Engineer: The surface this nanobody covers on its target, a DUF2171 domain-containing protein, is a patch of hydrophobic strand residues bordered by an acidic loop and a short helix.

The target sequence is: MEEKIDRNDVIKKEARGLDDYDLGEVQEVDDKYVITKKGVVDKDRFYIPREKAIRFDEDKLWFDVSKDEAKAYKRD

The starting nanobody is: QLQLVESGGGLVQAGGSMRLSCAASRNIRNFLVGWHRQAPGKQRELVAKILLSLPDEADSVKGRFTISRDNTKNTVYLQMNSLKVEDTAVYYCAATSPRGLRTYWGQGTQVTVSS

Here is the predicted structure of the unmutated complex.
Amino acid sequence: MEEKIDRNDVIKKEARGLDDYDLGEVQEVDDKYVITKKGVVDKDRFYIPREKAIRFDEDKLWFDVSKDEAKAYKRD
Amino acid sequence: QLQLVESGGGLVQAGGSMRLSCAASRNIRNFLVGWHRQAPGKQRELVAKILLSLPDEADSVKGRFTISRDNTKNTVYLQMNSLKVEDTAVYYCAATSPRGLRTYWGQGTQVTVSS
């Protein structure tokens, strides 16, 4: 199956922004966003544009997203 | 060291489809891999990139081009549909290491779209 994309590569990975800012854990990926969840109970969801993902290192997905930009991607 | 070899280019009629392959000499699962193109007299431009299972295609080709990968073959693909004459270029594969310190380039493959 040479054409299939295995989205499990990113599900449950820690997400980090610039300056090691905690964006939570990847829950879903759709055609535009990487969707993360931060917090234990009722928590921030971040809808991060997929193009912002810049590297995978230390078993974490790193995004070119500052703390201030993260506020703009936050949804319930 | 990492070697990248592009293949799949050639001549195609406008409206047609073509699939490019970028074969890596070793595992590039954690690399940021991109397809770039350069038409004569123009600057090289990013066409699409992929990190793990996260593809992203440039606006100029979105909906027509799709980047994908097969980690069992250390290969990244560019599916090009609805080709236009302006897509004519040399297409290059590039892979950037996980820490972003080094980018490896292939030698390129020519894509020529005729009307």

How do they meet?

Analyst: Mostly through CDR2. Numbering each chain sequentially, binder Leu51, Leu52 and Leu54 cover a patch that includes target Val10, Val29, Val34, Ile54, Phe56 and Leu61, while their neighbours make polar contacts around it. All structures and outcomes here are computed predictions, untested by experiment. Each round is compared with the reference, the best design so far.

Engineer: Round 1 changes binder Ser53 to Lys. The serine hydrogen-bonds to the backbone of target Asp6.

Analyst: Predicted binding is greatly reduced, and no reliable pose emerges. Although lysine complements the loop's negative charge, it is probably too long for this spot.

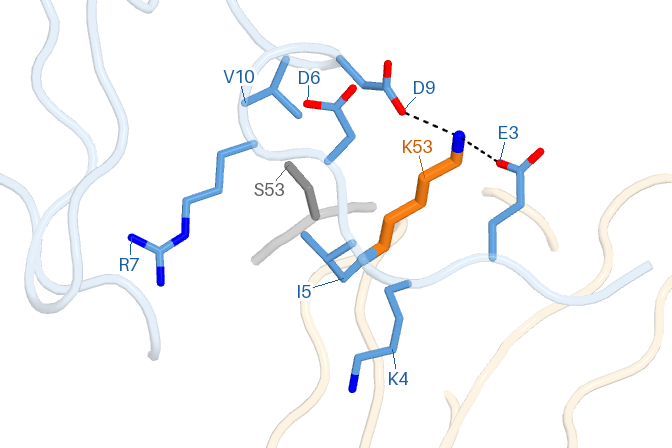
Ser53 to Lys near target Asp6 and Asp9, with the old side chain gray, the new one orange and target residues blue. Throughout, dashed lines are the polar contacts of just the one model drawn; the text follows the consensus of the predictions, so the two can differ.

Engineer: What about Lys49 to His? That lysine hydrogen-bonds to the target backbone at Glu51 and Ala53.

Analyst: It is disfavored by the calculation, and the binder's placement becomes uncertain. Histidine likely lacks the reach and steady positive charge that suit backbone carbonyls.

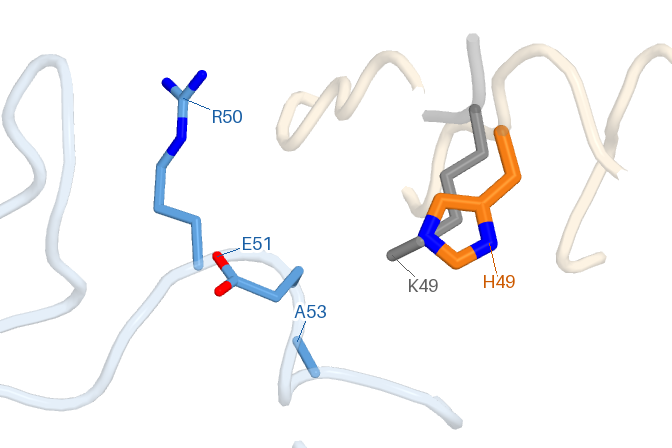
Lys49 to His beside target Arg50, Glu51 and Ala53.

Engineer: Round 3 pairs Phe31 to Asp with Asp56 to Tyr. Binder Phe31, in CDR1, has no steady target contact, and Asp56 lies against target Glu51.

Analyst: The pair is superior by the score and becomes the reference. Tyr56 still rests on Glu51, Asp31 makes no lasting contact, and binder Leu52 loses touch with target Asp9. Relief of repulsion between two carboxylates is a plausible reason, though neither mutation is tested alone.

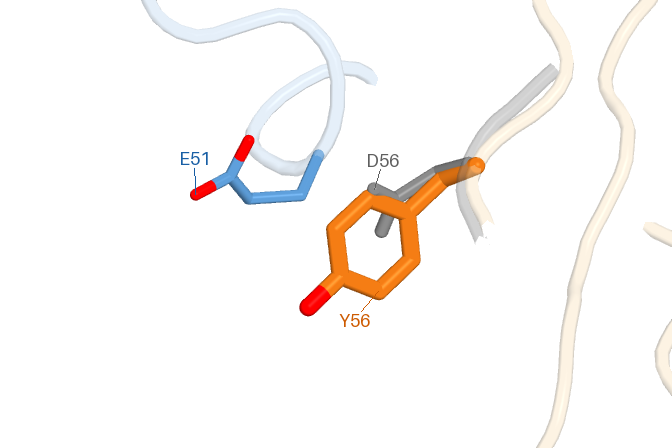
Asp56 to Tyr beside target Glu51.

Engineer: Next come Tyr56 to Lys and Pro98 to Gln. The tyrosine touches target Glu51, and the CDR3 proline touches target Asp57.

Analyst: This variant is far less likely to bind, by the model, and has no dependable pose. Replacing two rings with flexible chains may cost both packing and loop rigidity.

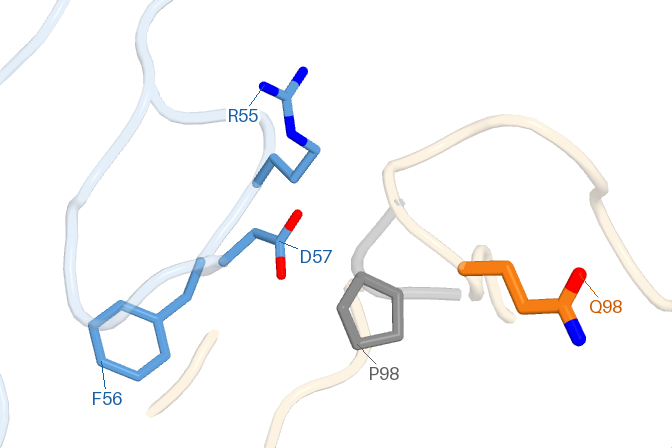
Pro98 to Gln, overlaid on the earlier pose, near target Arg55, Phe56 and Asp57.

Engineer: And Ser53 to Gly with Pro98 to Gly? In this reference the serine hydrogen-bonds to target Asp9, while the proline meets Asp57.

Analyst: Predicted binding is reduced. Both glycines only graze the target. Lost side-chain contacts and looser loops could each contribute.

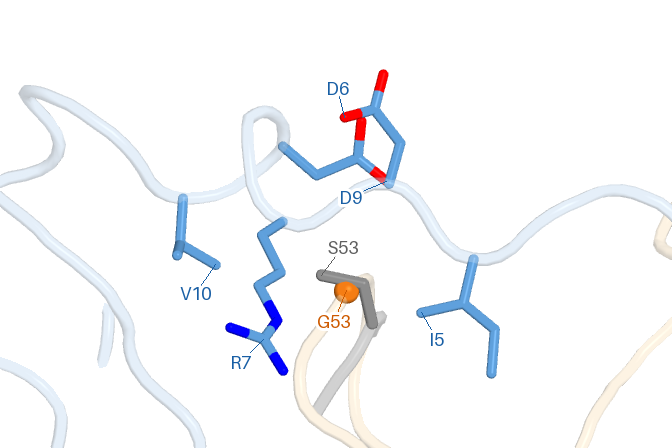
Ser53 to Gly near target Ile5, Asp6, Arg7 and Asp9.

Engineer: Round 6 is Pro55 to Ala. The proline leans on target Arg50 and hydrogen-bonds to it through the binder backbone.

Analyst: The calculation favors it, so Ala55 joins the reference. The hydrogen bond survives while the packing disappears. The contacts don't explain the gain, but perhaps the backbone settles more comfortably without the ring.

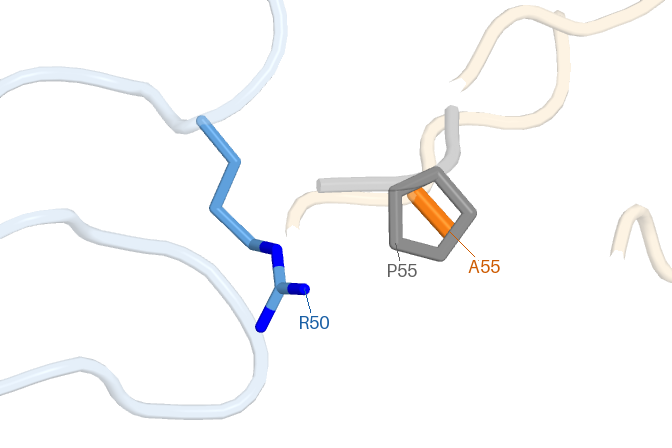
Pro55 to Ala beside target Arg50.

Engineer: How does Leu51 to Gln fare? The leucine sits against target Ala53, Ile54 and Arg55.

Analyst: It is predicted to destabilize the complex severely, leaving no convincing pose. A polar amide probably pays a price for leaving water that this largely nonpolar site cannot repay.

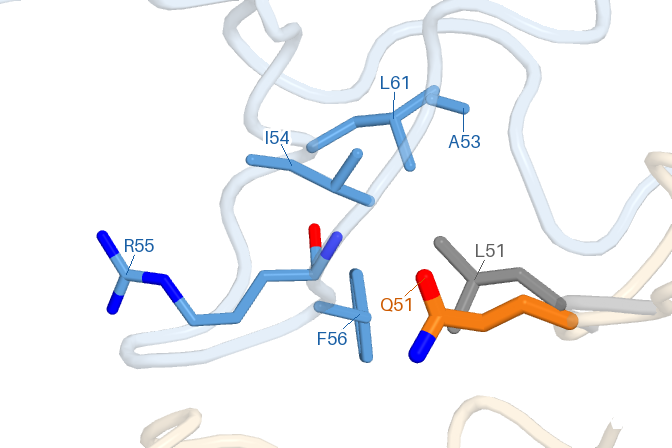
Leu51 to Gln, overlaid on the earlier pose, near target Ala53, Ile54, Arg55 and Leu61.

Engineer: Round 8 combines Tyr56 to Phe and Arg99 to Ser. The tyrosine contacts target Glu51, and the CDR3 arginine forms a salt bridge with target Asp57.

Analyst: Predicted binding is improved, and both mutations are carried forward. Binder Phe56 keeps the Glu51 contact, Ser99 only brushes target Arg55 and Asp57, and binder Pro98 gains a backbone hydrogen bond to Arg55. A smaller residue may let CDR3 settle closer, offsetting the lost salt bridge, but removing the tyrosine hydroxyl could also matter.

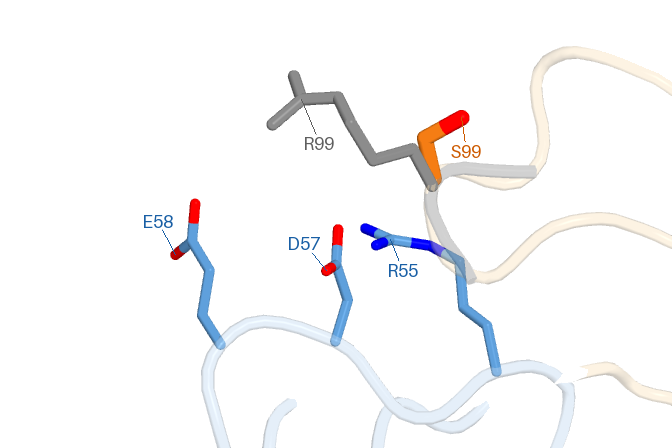
Arg99 to Ser near target Arg55, Asp57 and Glu58.

Engineer: Now Leu51 to Tyr with Leu52 to His. The first leucine touches target Ala53, Ile54, Arg55 and Leu61, and the second touches target Asp9, Val10 and Phe56.

Analyst: The result is far inferior by the score, and the model cannot place it reliably. Flat, more polar rings probably fit poorly where branched aliphatic chains sat, though either change might dominate.

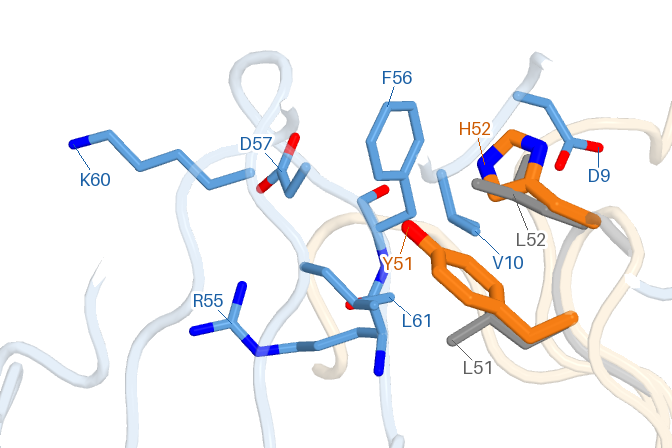
Leu51 to Tyr and Leu52 to His, overlaid on the earlier pose, near target Val10, Phe56 and Leu61.

Engineer: What of Pro98 to Tyr alone? The proline has that backbone bond to target Arg55 and rests on Asp57.

Analyst: It is strongly disfavored by the calculation. Tyr98 still meets Asp57, but the bond to Arg55 goes, as does the one between binder Ala55 and target Arg50. Proline may hold a CDR3 shape that helps seat CDR2 as well.

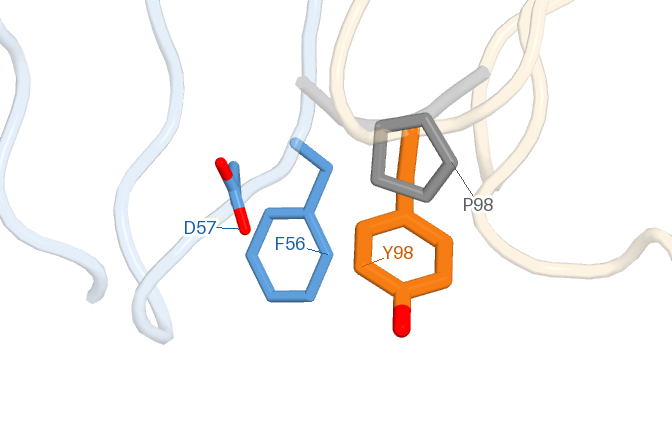
Pro98 to Tyr beside target Phe56 and Asp57.

Engineer: Round 11 makes Leu54 to Ser and Ser99 to Arg. The leucine nestles among target Val10, Val29, Val34 and Leu61, whereas the serine hardly reaches Arg55 and Asp57.

Analyst: Predicted binding is sharply reduced, with no trustworthy pose. A small hydroxyl side chain would leave that hydrophobic cluster unfilled, which seems the likelier cause, although the arginine's share is not separated out.

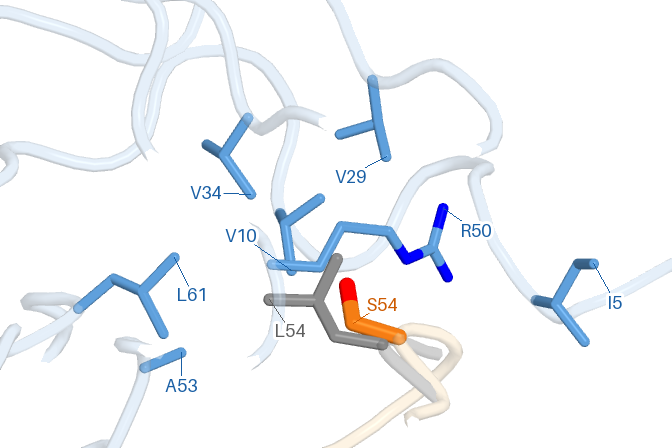
Leu54 to Ser, overlaid on the earlier pose, among target Val10, Val29, Val34 and Leu61.

Engineer: And Ala55 to Glu with Pro98 to Asn? Their backbones bond to target Arg50 and Arg55 respectively, and the proline also contacts Asp57.

Analyst: That design is less likely to bind, by the model. Glu55 keeps the backbone bond but gains no salt bridge with Arg50, and Asn98 only skims the target. The loss of proline's contacts apparently goes uncompensated.

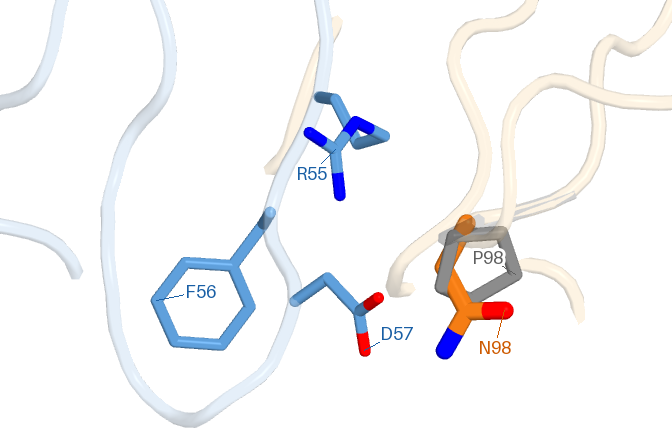
Pro98 to Asn near target Arg55, Phe56 and Asp57.

Engineer: Round 13 joins Ser53 to Gly with binder Phe56 to Tyr. The serine touches target Ile5 and bonds to Asp9 through both backbone and side chain. The phenylalanine lies on target Glu51.

Analyst: The calculation disfavors this heavily. Tyr56 retains its contact, but Gly53 loses the hydrogen bonds. Binder framework residues Arg69, Asp70 and Asn71 pick up contacts at target Met1 and Glu3, which seemingly cannot replace the hold on Asp9. The restored tyrosine hydroxyl may add to the cost.

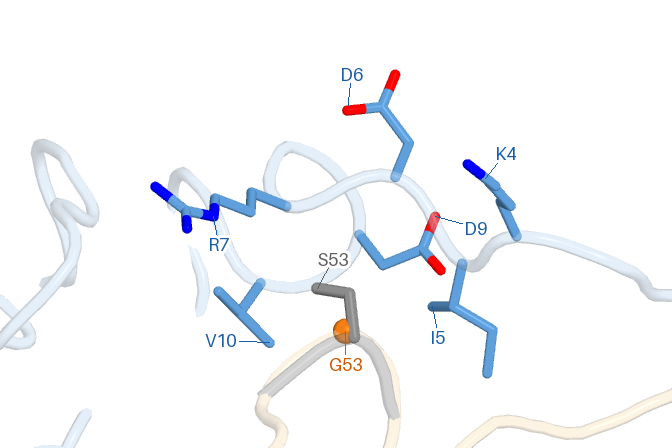
Ser53 to Gly beside target Ile5, Asp6, Arg7 and Asp9.

Engineer: In CDR1, what happens with Arg29 to Leu and Asn30 to Gln? The arginine just grazes target Asp9, and the asparagine rests on target Phe56.

Analyst: The pair is inferior by the score. Gln30 keeps that contact, Leu29 has no steady partner, and binder Ser53 loses touch with target Ile5. Removing a positive charge near the acidic loop, or a small shift in seating, might be responsible.

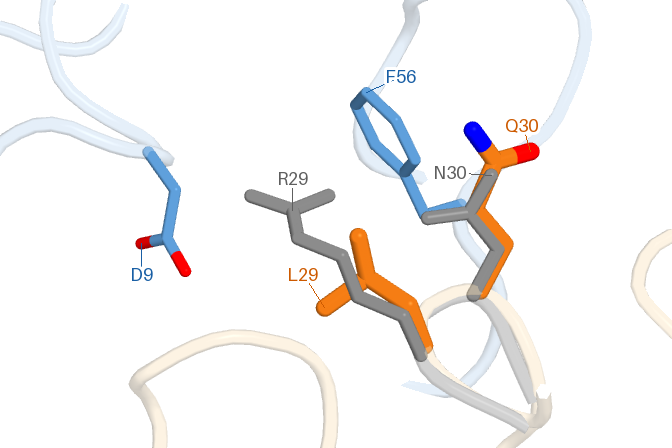
Asn30 to Gln and Arg29 to Leu near target Asp9 and Phe56.

Engineer: Round 15 changes only binder Phe56 to Lys, where the ring lies against target Glu51.

Analyst: It is predicted to destabilize the complex greatly. Lys56 touches Glu51 without forming a salt bridge, and binder Leu32 loses its contact with target Ile54. This suggests that a broad ring against the glutamate's carbon chain is worth more here than an opposite charge.

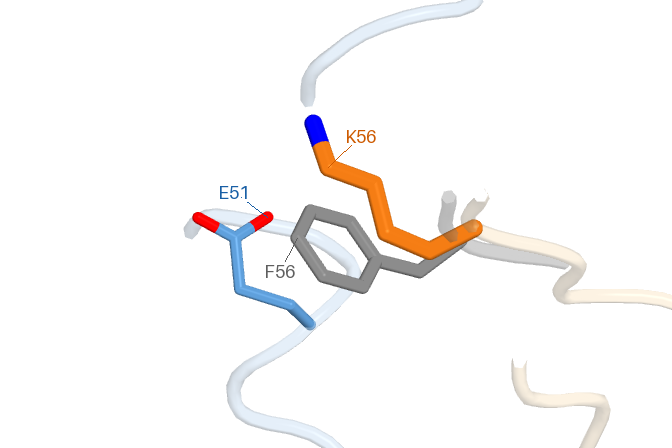
Binder Phe56 to Lys beside target Glu51.

Engineer: Suppose two starting residues return, with Ala55 to Pro and Ser99 to Arg. The alanine's backbone bonds to target Arg50, and the serine lightly brushes Arg55 and Asp57.

Analyst: Predicted binding is reduced. Pro55 regains its packing against Arg50, but Arg99 scarcely reaches Asp57, and binder Pro98 loses its bond to Arg55. That fits the idea that small residues here let the backbone sit well.

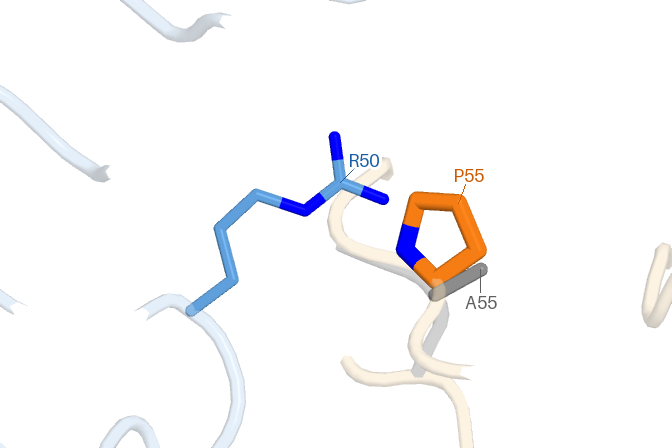
Ala55 to Pro beside target Arg50.

Engineer: Round 17 brings Thr96 to Ile and Arg102 to Glu. Neither CDR3 residue has a steady target contact.

Analyst: Predicted binding is essentially unchanged, and the reference stays. The new residues make no steady contact either, which probably explains why even a charge reversal is tolerated.

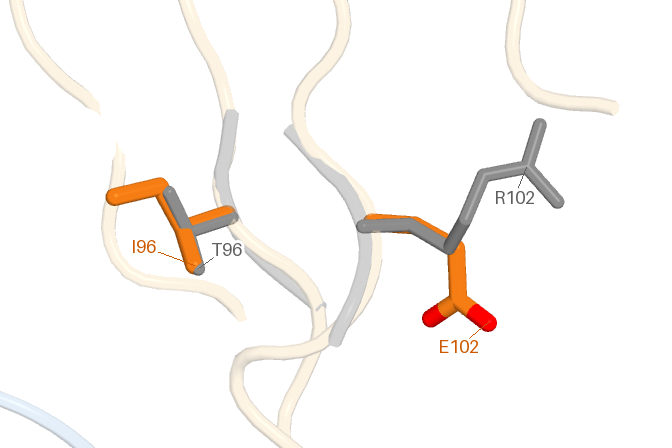
Thr96 to Ile and Arg102 to Glu, with no target residue close enough to draw.

Engineer: What about Leu52 to Tyr with Ser53 to Leu? The leucine contacts target Asp9, Val10 and Phe56, while the serine touches Ile5 and bonds to Asp9.

Analyst: By the model, this variant is much less likely to bind, and its pose is unresolved. Two bulkier residues may crowd the target loop, and leucine has no hydroxyl to offer Asp9.

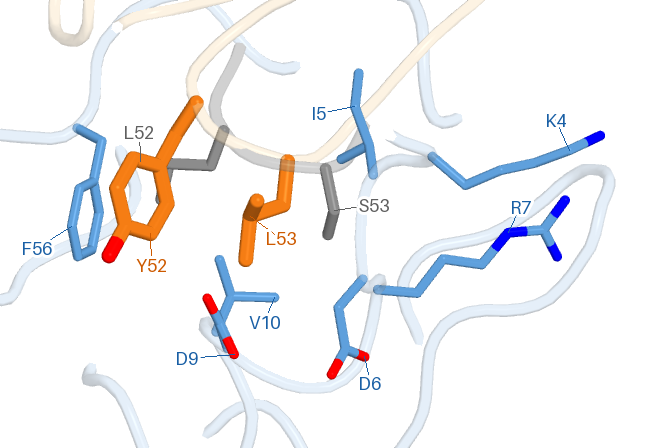
Ser53 to Leu and Leu52 to Tyr near target Ile5, Asp9, Val10 and Phe56.

Engineer: And Lys49 to Met with Ser53 to Glu? The lysine lies along target Glu51 and bonds to its backbone, and the serine has the same Ile5 and Asp9 contacts.

Analyst: It is far inferior by the score, with no credible pose. Methionine's side chain cannot donate the hydrogen bond, and glutamate brings negative charge near target Asp6 and Asp9. Either could account for the drop.

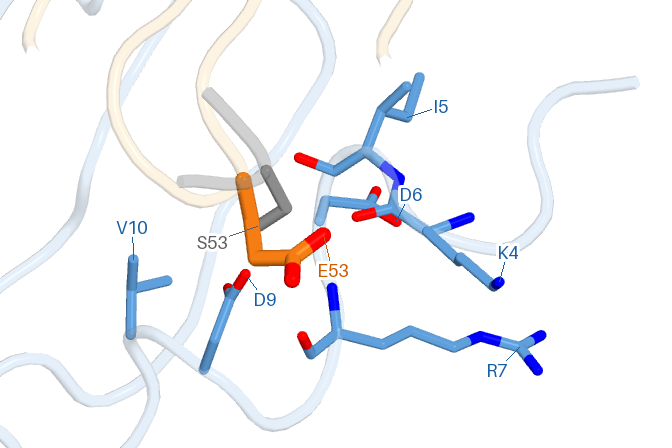
Ser53 to Glu, overlaid on the earlier pose, near target Ile5, Asp6 and Asp9.

Engineer: Which design is best overall?

Analyst: The one from round 8: QLQLVESGGGLVQAGGSMRLSCAASRNIRNDLVGWHRQAPGKQRELVAKILLSLAFEADSVKGRFTISRDNTKNTVYLQMNSLKVEDTAVYYCAATSPSGLRTYWGQGTQVTVSS

It carries Phe31 to Asp, Pro55 to Ala, Asp56 to Phe and Arg99 to Ser. Its predicted binding is greatly improved over the start, and its interface is modelled with confidence.

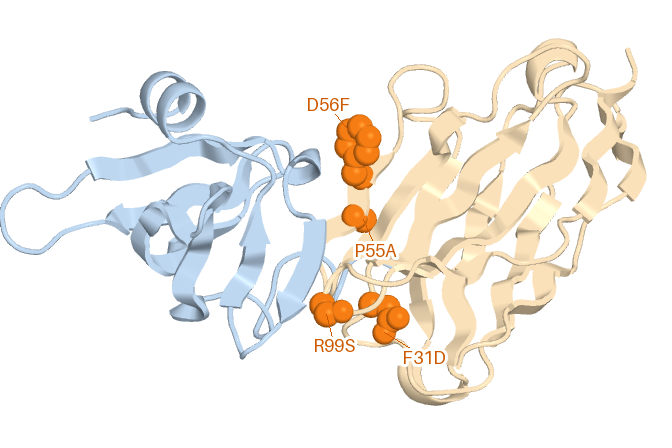
The whole final complex, with the target pale blue, the binder pale orange and side chains that differ from the start as orange spheres.

Engineer: So what does this target want from a binder?

Analyst: The predictions favor a CDR2 with leucines at 51, 52 and 54 covering the hydrophobic patch, though only Leu51 is probed alone. Around them, they favor Lys49 reaching the backbone of target Glu51 and a small Ser53 hydrogen-bonding to target Asp9. Alanine is preferred to proline at binder 55, where the backbone bonds to target Arg50, and an aromatic ring suits binder 56, against target Glu51. In CDR3 they favor Pro98 beside target Arg55 and Asp57, probably with a small neighbour at 99. In CDR1, Asn30 and Leu32 add contacts with target Phe56 and Ile54.

The predictions argue against polar or aromatic replacements for the leucines, against glycine or long side chains at 53, and against giving up Lys49 or Pro98. They also disfavor adding lysine at 53 or 56 merely because an acidic residue is nearby. On this surface, close fit and well-placed hydrogen bonds appear to count for more than matching charges.